# Designing a minibinder against cellulose synthase

This site on cellulose synthase posed a problem of mixed chemistry. Leucine, methionine and tyrosine side chains from its helices and strands lay among charged residues and loops rich in glycine and alanine. Covering nonpolar surface is generally favorable, but burying a polar group costs it its hydrogen bonds to water. A binder had to balance the two while fitting the shape of the site.

The target sequence: MVYAVATDSWGSLVPDQITEQNALTYFARRGVAAQWRTFLRAMMETLESHLDAPGREGMMRLVGARMAALMPLPACATLGELEARINDALATVDWGYVQMSLDLGNRTMVLRHVAAPLVGTHADLNGSWIGSVLEGLYAGWLGSQPGAEPSVPVRKWSPDGAALLLRYANIPG

The starting binder, a 79-residue miniprotein: DDDEEDEEELAELLEALAKVLAEAKSGSDKKSKGRRRRSRRRFRRLMRRLIRLIPENNDEFDERYLPIEVIQYYIFFID

The two are predicted to dock like this:
Amino acid sequence: MVYAVATDSWGSLVPDQITEQNALTYFARRGVAAQWRTFLRAMMETLESHLDAPGREGMMRLVGARMAALMPLPACATLGELEARINDALATVDWGYVQMSLDLGNRTMVLRHVAAPLVGTHADLNGSWIGSVLEGLYAGWLGSQPGAEPSVPVRKWSPDGAALLLRYANIPG
Amino acid sequence: DDDEEDEEELAELLEALAKVLAEAKSGSDKKSKGRRRRSRRRFRRLMRRLIRLIPENNDEFDERYLPIEVIQYYIFFID
């Protein structure tokens, strides 16, 4: 359904398909609590005026790592248990959920994160900085698990879509 | 399709991987470094066999049951 068609329902108080789509978009954006939305946007726009993109990405990874420390996981025995414990933690903060899988031929764990919160800025309408927070969050959580090496990163990997894909792999560069 | 021989080989391989990983972890003293390096090489060889088996047994393999330690070791130490 084309989002631009919503303008054809200007002033309508009665729900219809366009109004329902507008409501769904409204609720997705309000997944961030109202008392924090303007603060987060202002904070991110301030960072945009003081840091270049790599600097902001690095800072957001540090924020994510701190979040992992504030929401520690137990030592997990299996991939399935780890996925479940991560999803328990994400649910407590309304940050969506993850589907974890292995691409063993490429020595990679793939994390498909769905329904991350959205707080856009003028320079970043889709709030893509959340992806950098998730990089740090997952790296912190995975780094806390048995057998982890702290130098193995989690990095987001396109393509675009409703889900954010991340890769946990020992990748040079 | 169902291949009972490949299922038995996969189960034996996962058991061998668990044993090798346990050996690599138990040797924390200095005199066991040679044993730990041999265990890591054996682990890599076993993991290469696992990788070859997975495409042929995709419907019989559920990665959700893999130990995290095996996954972590594979991601960091195989190359």

All structures and binding effects described here came from computation, not experiment. Each trial edited the parent, meaning the best design up to that point, and was compared with it. Edited positions always belong to the binder, and residues numbered above 79 always belong to the target.

At the start, the binder's third helix supplied most of the interface. The loop before it hydrogen-bonded to the target's backbone around L79, G80 and L102, while the binder's tail reached R107 and its second helix rested on L104.

## 1. Y74→H

With Y74→H in the third helix, the modelled interaction got stronger. Histidine kept the tyrosine's hydrogen bond to the backbone of target L104 and its packing against L104 and R107. Elsewhere, binder M47 gained contact with L104, and binder I78 with N170. The smaller ring may have let these neighbors settle closer. This design became the parent.

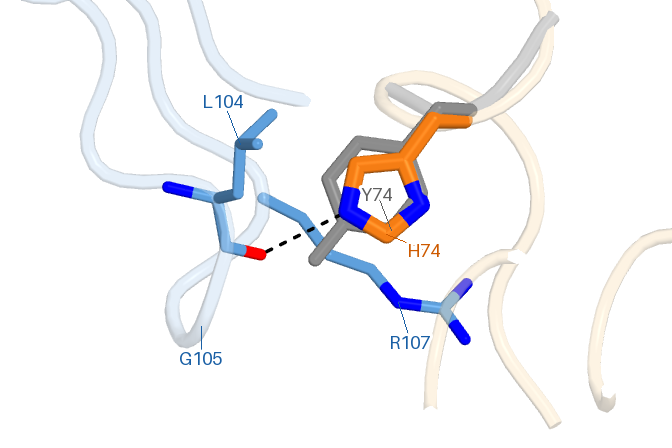
Y74→H beside target L104, G105 and R107, with the old side chain in gray, the new one in orange and the target's residues in blue. The close-ups each come from a single predicted structure, whose polar contacts are dashed; only those that persist from model to model count as bonds in the text.

## 2. Y65→L, P67→I, I75→W, F77→D

The predicted effect of Y65→L, P67→I, I75→W and F77→D was strongly negative. In the parent, loop residues Y65 and P67 only grazed the target, I75 lay against target Y168 and A169, and the backbone of F77 bonded to R107. The variant could not be placed reliably, so there were no new contacts to read. An oversized tryptophan or the loss of proline's stiffness could have contributed. The parent was kept.

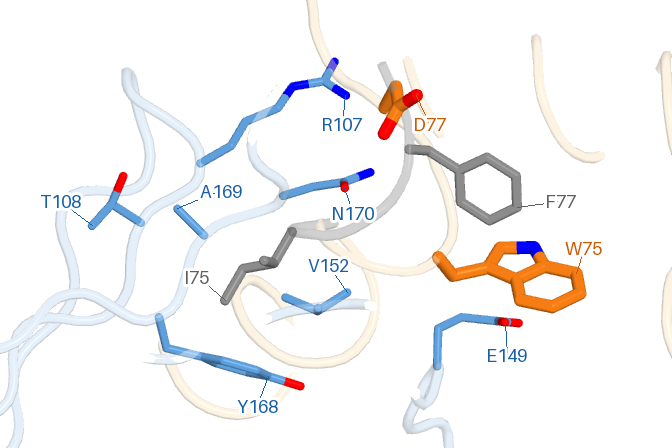
I75→W and F77→D, with the variant laid onto the parent's pose, near target R107, Y168, A169 and N170.

## 3. N58→P, I68→V, F77→I

Together, N58→P, I68→V and F77→I strengthened the modelled interaction. At the start of the third helix, valine preserved the backbone hydrogen bond with target A77 and the packing on target A77, T78 and L82, while trading target L79 for C76. Binder I77 bonded to R107 through its backbone, as phenylalanine had. Loop position 58 made no lasting contact either way, although proline may have stiffened it. No single edit could be credited, and all three were carried forward.

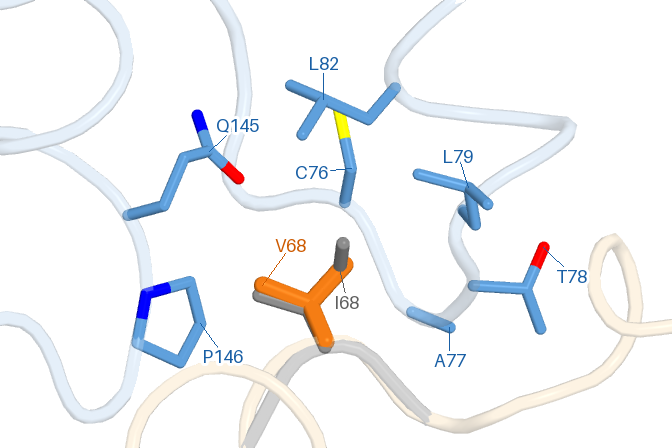
I68→V among target C76, A77, T78, L79 and L82.

## 4. K25→R, Y65→K, Q72→N, F76→G

The edits K25→R, Y65→K, Q72→N and F76→G had a positive predicted effect. The shorter amide at 72 still bonded to target Y168 but switched its backbone partner from L142 to P146. Glycine at 76 gave up packing on E149 and retained the backbone bond to N170. Positions 25 and 65 had little or no contact before or after.

Binder V68 now also reached Q145, and I75 reached R107 and M109, suggesting that smaller side chains let the helix sit more snugly. The four edits entered the parent as a group.

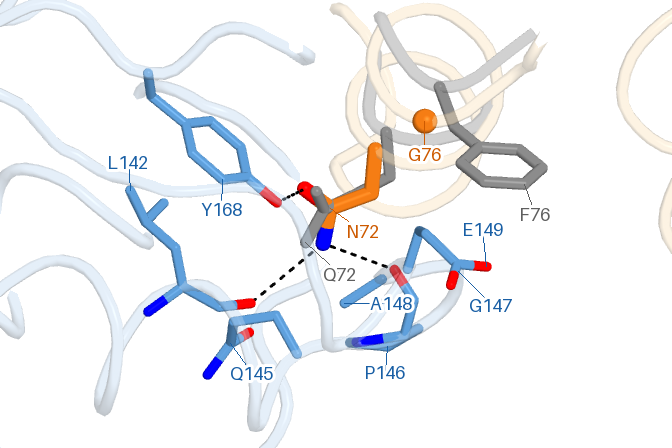
Q72→N and F76→G near target L142, P146, E149 and Y168.

## 5. E69→N, N72→L, G76→M, I78→Q

After E69→N, N72→L, G76→M and I78→Q, the modelled interaction was about the same. Leucine replaced the hydrogen bonds of N72 with packing on target Q145, A148 and Y168, and methionine added contact with E149 and V152. Binder N69 largely let go of P146, while position 78 remained marginal. Added packing may have offset the lost polar bonds. The parent stayed as it was.

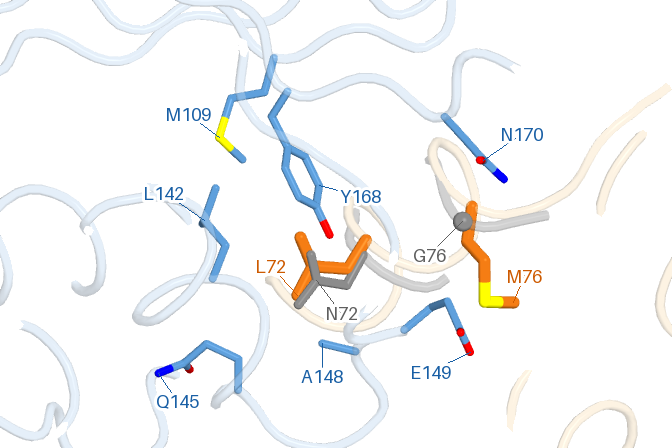
N72→L and G76→M near target Q145, A148, E149 and Y168.

## 6. R64→T, V68→A, I71→V, D79→S

Combining R64→T, V68→A, I71→V and D79→S weakened the modelled interaction. Salt bridges from binder R64 to target E83 and from binder D79 to target R107 disappeared. Alanine at 68 packed only on target T78, and valine at 71 held L102 but no longer reached target L79. Both charge pairing and nonpolar contact had thinned, and either could explain the decline. The edits were dropped.

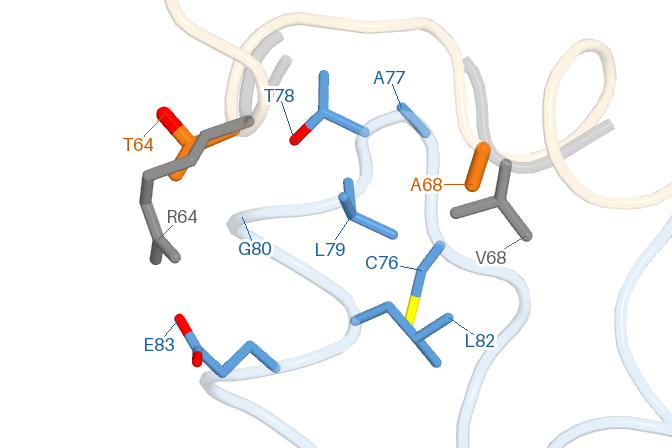
V68→A and R64→T near target T78, G80, L82 and E83.

## 7. I75→Q

On its own, I75→Q had a negative predicted effect. Isoleucine had rested against target R107, M109, Y168 and A169. Glutamine packed on R107 and T108 and hydrogen-bonded to the backbones of T108 and Y168. Those bonds apparently did not repay the cost of stripping water from an amide and losing nonpolar contact. The parent kept its isoleucine.

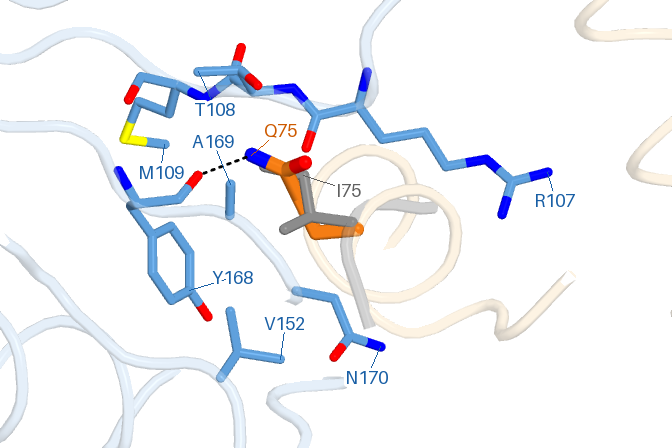
I75→Q among target R107, T108, M109, Y168 and A169.

## 8. E63→K

The loop edit E63→K made the modelled interaction much weaker. Glutamate had lain against target S101 and L102 and bonded to the L102 backbone. Lysine instead engaged target L79, G80 and M100 and formed a salt bridge with E83. Meanwhile, binder R64 lost its backbone bonds with target L79 and G80. The new salt bridge seemed to come at the price of shifting the loop out of register, and the edit was discarded.

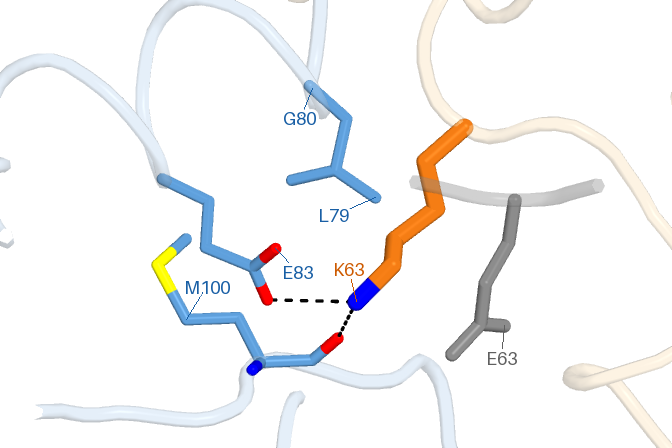
E63→K, with the old binder laid onto the new pose, near target L79, G80, E83 and M100.

## 9. L66→V, V68→W, H74→E

For L66→V, V68→W and H74→E, the predicted effect was negative. Valine at 66 kept the backbone bond with target L79. Tryptophan reached across to M109, L142 and Y168, and glutamate paired with R107 but lost histidine's hold on L104. Binder E69 and N72 both lost contact with P146. The large ring may have displaced the helix, though the loss at L104 was another candidate. None of the edits was retained.

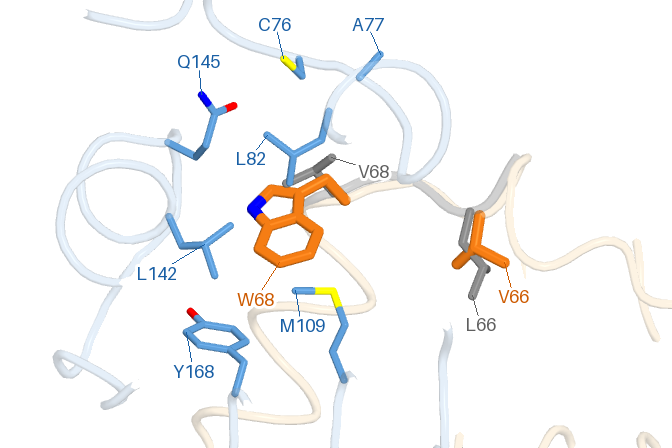
V68→W and L66→V near target A77, L82, M109, L142 and Y168.

## 10. R40→K

R40→K left the modelled interaction essentially unchanged. Neither residue at this second-helix position touched the target consistently, and the positive charge was conserved. A new contact between binder I51 and target G105 brought no evident benefit, so the parent stood.

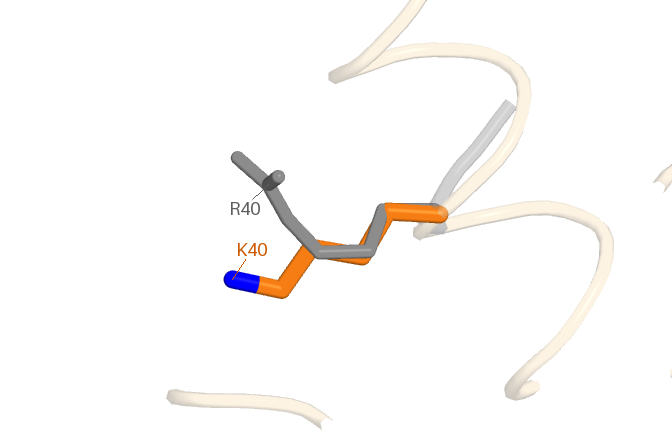
R40→K, with no target residue close enough to be drawn.

## 11. E60→V

The predicted effect of E60→V was neutral. This loop position had no stable partner on the target as either glutamate or valine, which probably explained why removing its charge mattered so little. The edit was not adopted.

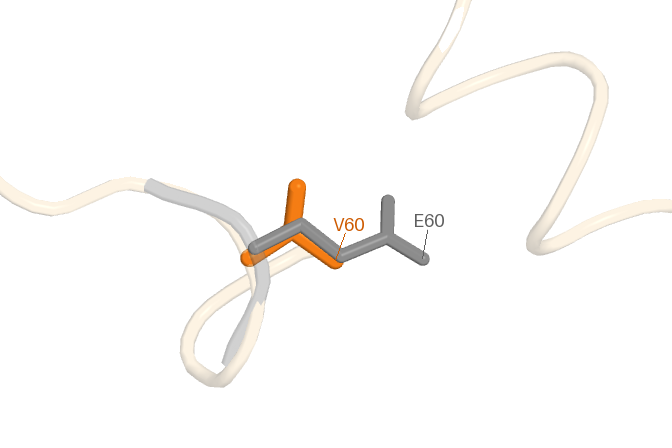
E60→V, with no target residue near enough to appear.

## 12. K65→E, L66→N, I71→L, N72→S

With K65→E, L66→N, I71→L and N72→S, the modelled interaction became far weaker. In the parent, K65 had brushed target T78, L66 had bonded to the backbone of target L79, I71 had covered target L79 and L102, and N72 had linked P146 and Y168. No dependable pose emerged for the variant, so the damage could not be traced to a particular edit. The parent was unchanged.

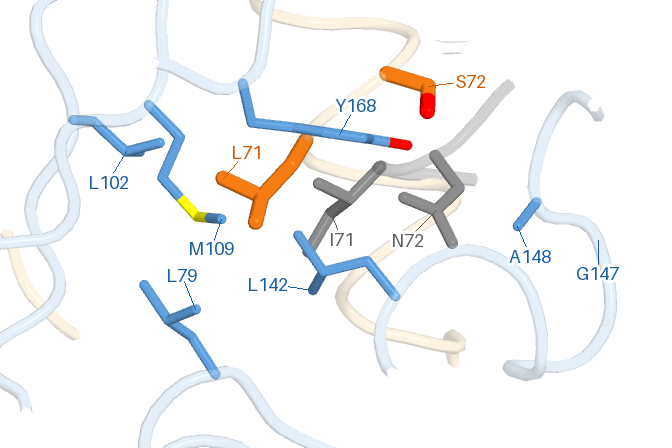
I71→L and N72→S with target L79, L102, G147, A148 and Y168.

## 13. I75→V

I75→V made no appreciable difference to the modelled interaction. Valine, shorter by one carbon, lost target R107 and M109 but still lay on Y168 and A169. Set beside the glutamine result, this suggested that nonpolar packing on Y168 and A169 was the position's more important job. Isoleucine remained in the parent.

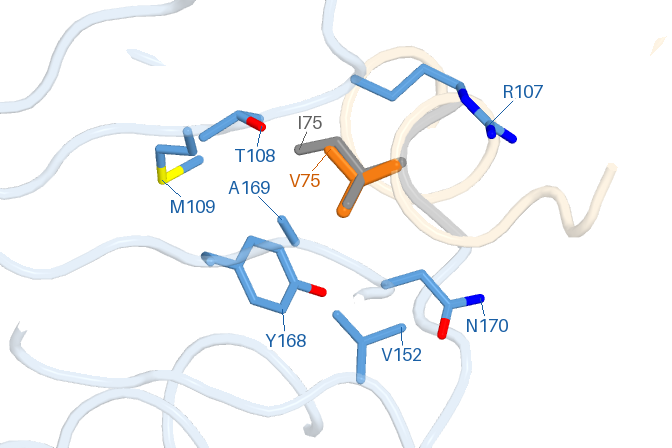
I75→V beside target R107, M109, Y168 and A169.

## 14. I51→V, L66→A, V68→M, G76→A

The set I51→V, L66→A, V68→M and G76→A had a neutral predicted effect. Binder positions 66, 68 and 76 kept their backbone bonds to target L79, A77 and N170, respectively. V51 still touched L104, and the flexible methionine still reached L82. Gains such as binder A76 on E149 may have balanced losses such as I75 on R107 and M109. The edits were not carried forward.

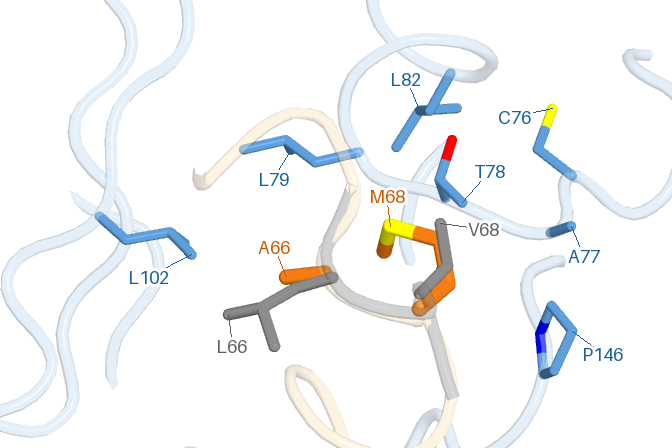
V68→M and L66→A near target A77, T78, L79 and L82.

## 15. E63→R

Under E63→R, the modelled interaction held steady. Arginine lost contact with target S101 but preserved both the packing on L102 and the hydrogen bond to its backbone. Since arginine reversed the charge just as lysine had, charge alone could not explain trial 8. Keeping the loop attached at L102 seemed to matter more. The parent retained E63.

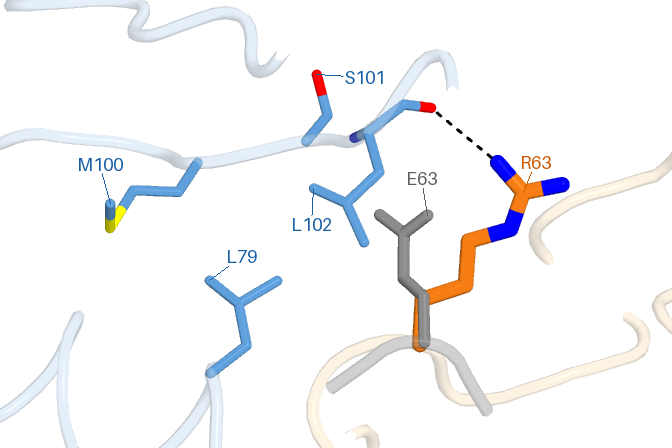
E63→R beside target L79, M100, S101 and L102.

## 16. E69→L, N72→S, G76→H, I77→W

E69→L, N72→S, G76→H and I77→W gave a weaker modelled interaction. Binder L69 still touched P146, and binder W77 kept the backbone bond to R107. Serine lost the asparagine's contacts with A148 and Y168, while histidine picked up both and bonded to the backbones of G147 and E149. Target R107, however, lost its salt bridge with binder D79 and its packing with I75. Accommodating histidine may have disturbed the end of the helix, but no edit was isolated. The parent was kept.

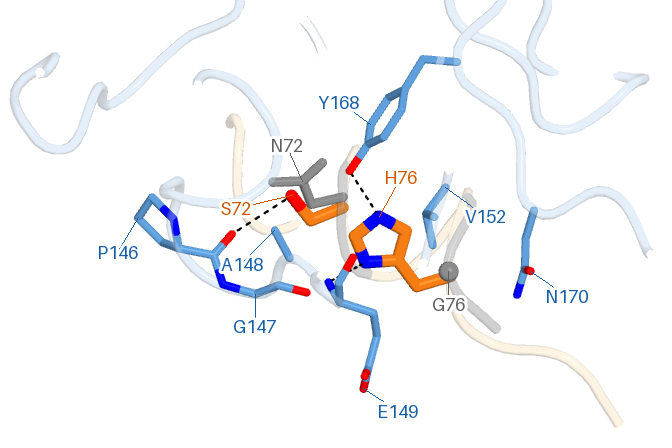
G76→H and N72→S among target P146, G147, A148, E149 and Y168.

## 17. E63→V, R64→D, L66→H

The loop edits E63→V, R64→D and L66→H had a large negative predicted effect. The original residues had tied the loop to target L102, L79, G80 and E83, whereas the variant's placement was too uncertain to assign contacts. Valine cannot form a side-chain hydrogen bond, and aspartate might have repelled E83, but both explanations remained conjecture. The variant was set aside.

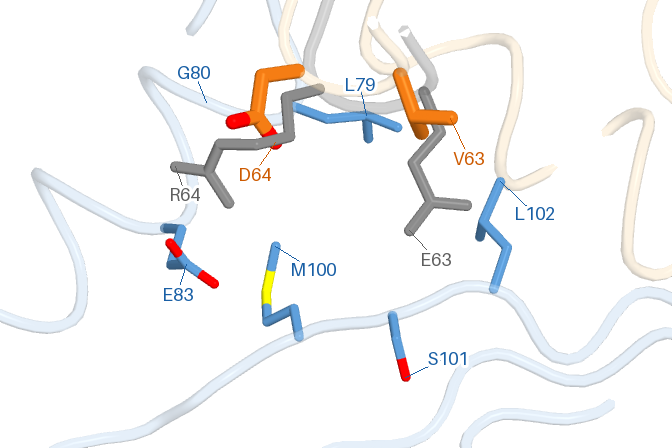
E63→V and R64→D with target L79, G80, E83, S101 and L102.

## 18. I51→V, R64→Q, N72→D, I77→V

Following I51→V, R64→Q, N72→D and I77→V, the modelled interaction got weaker. Glutamine lost the salt bridge to target E83, and V51 left L104. Aspartate kept the bond to Y168 but exchanged the backbone of P146 for that of E149. Binder V77 packed on E149, V152 and N170 instead of bonding to R107. The helix and tail appeared to have shifted, with no single cause identifiable, and the parent stayed.

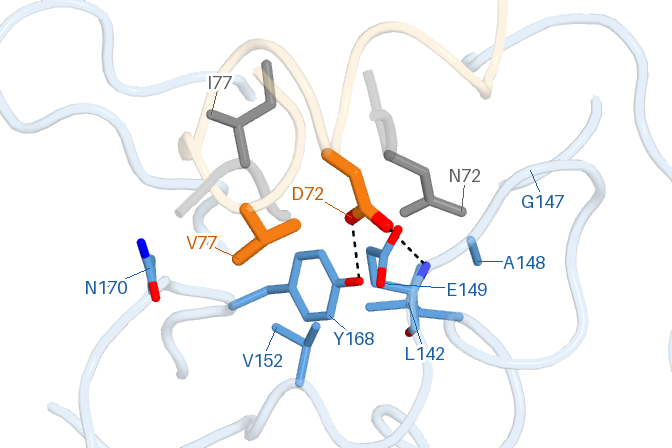
N72→D and I77→V near target E149, V152, Y168 and N170.

## The resulting design

The best design overall came from trial 4 and carried K25→R, N58→P, Y65→K, I68→V, Q72→N, Y74→H, F76→G and F77→I. Its modelled interaction was far stronger than the starting binder's, and its interface was predicted with confidence.

The final sequence: DDDEEDEEELAELLEALAKVLAEARSGSDKKSKGRRRRSRRRFRRLMRRLIRLIPENPDEFDERKLPVEVINYHIGIID

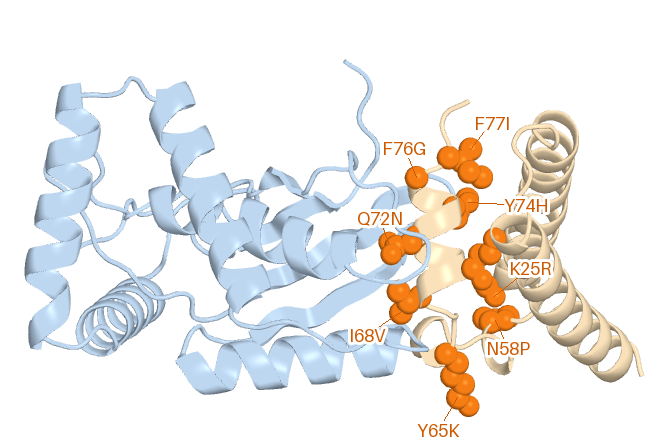
The whole final complex, with the target in pale blue, the binder in pale orange and the side chains that differ from the start as orange spheres.

## What this target wants from a binder

The predictions favored a loop whose backbone, at binder positions 64 and 66, paired with target L79 and G80. Beside it, position 63 suited a side chain that bonded to the L102 backbone: glutamate or arginine, but not lysine. Arginine at 64 added a salt bridge to E83, and every variant replacing it fared worse, though always alongside other edits.

Along the third helix, they favored medium-sized nonpolar residues: valine at 68 against L82, isoleucine at 71 against target L79 and L102, and isoleucine or valine at 75 against Y168 and A169. Histidine was preferred to tyrosine at 74, next to L104. Asparagine at 72 and glycine at 76 served well together, although leucine and methionine were tolerated in one combination. The binder's tail held R107 through the backbone of I77 and the charge of D79.

The clearest things to avoid were lysine at 63 and glutamine at 75. Alanine or tryptophan at 68 and serine or aspartate at 72 were also suspect, on the evidence of combined edits only. Extra contacts did not reliably improve predicted binding, especially when they displaced existing ones.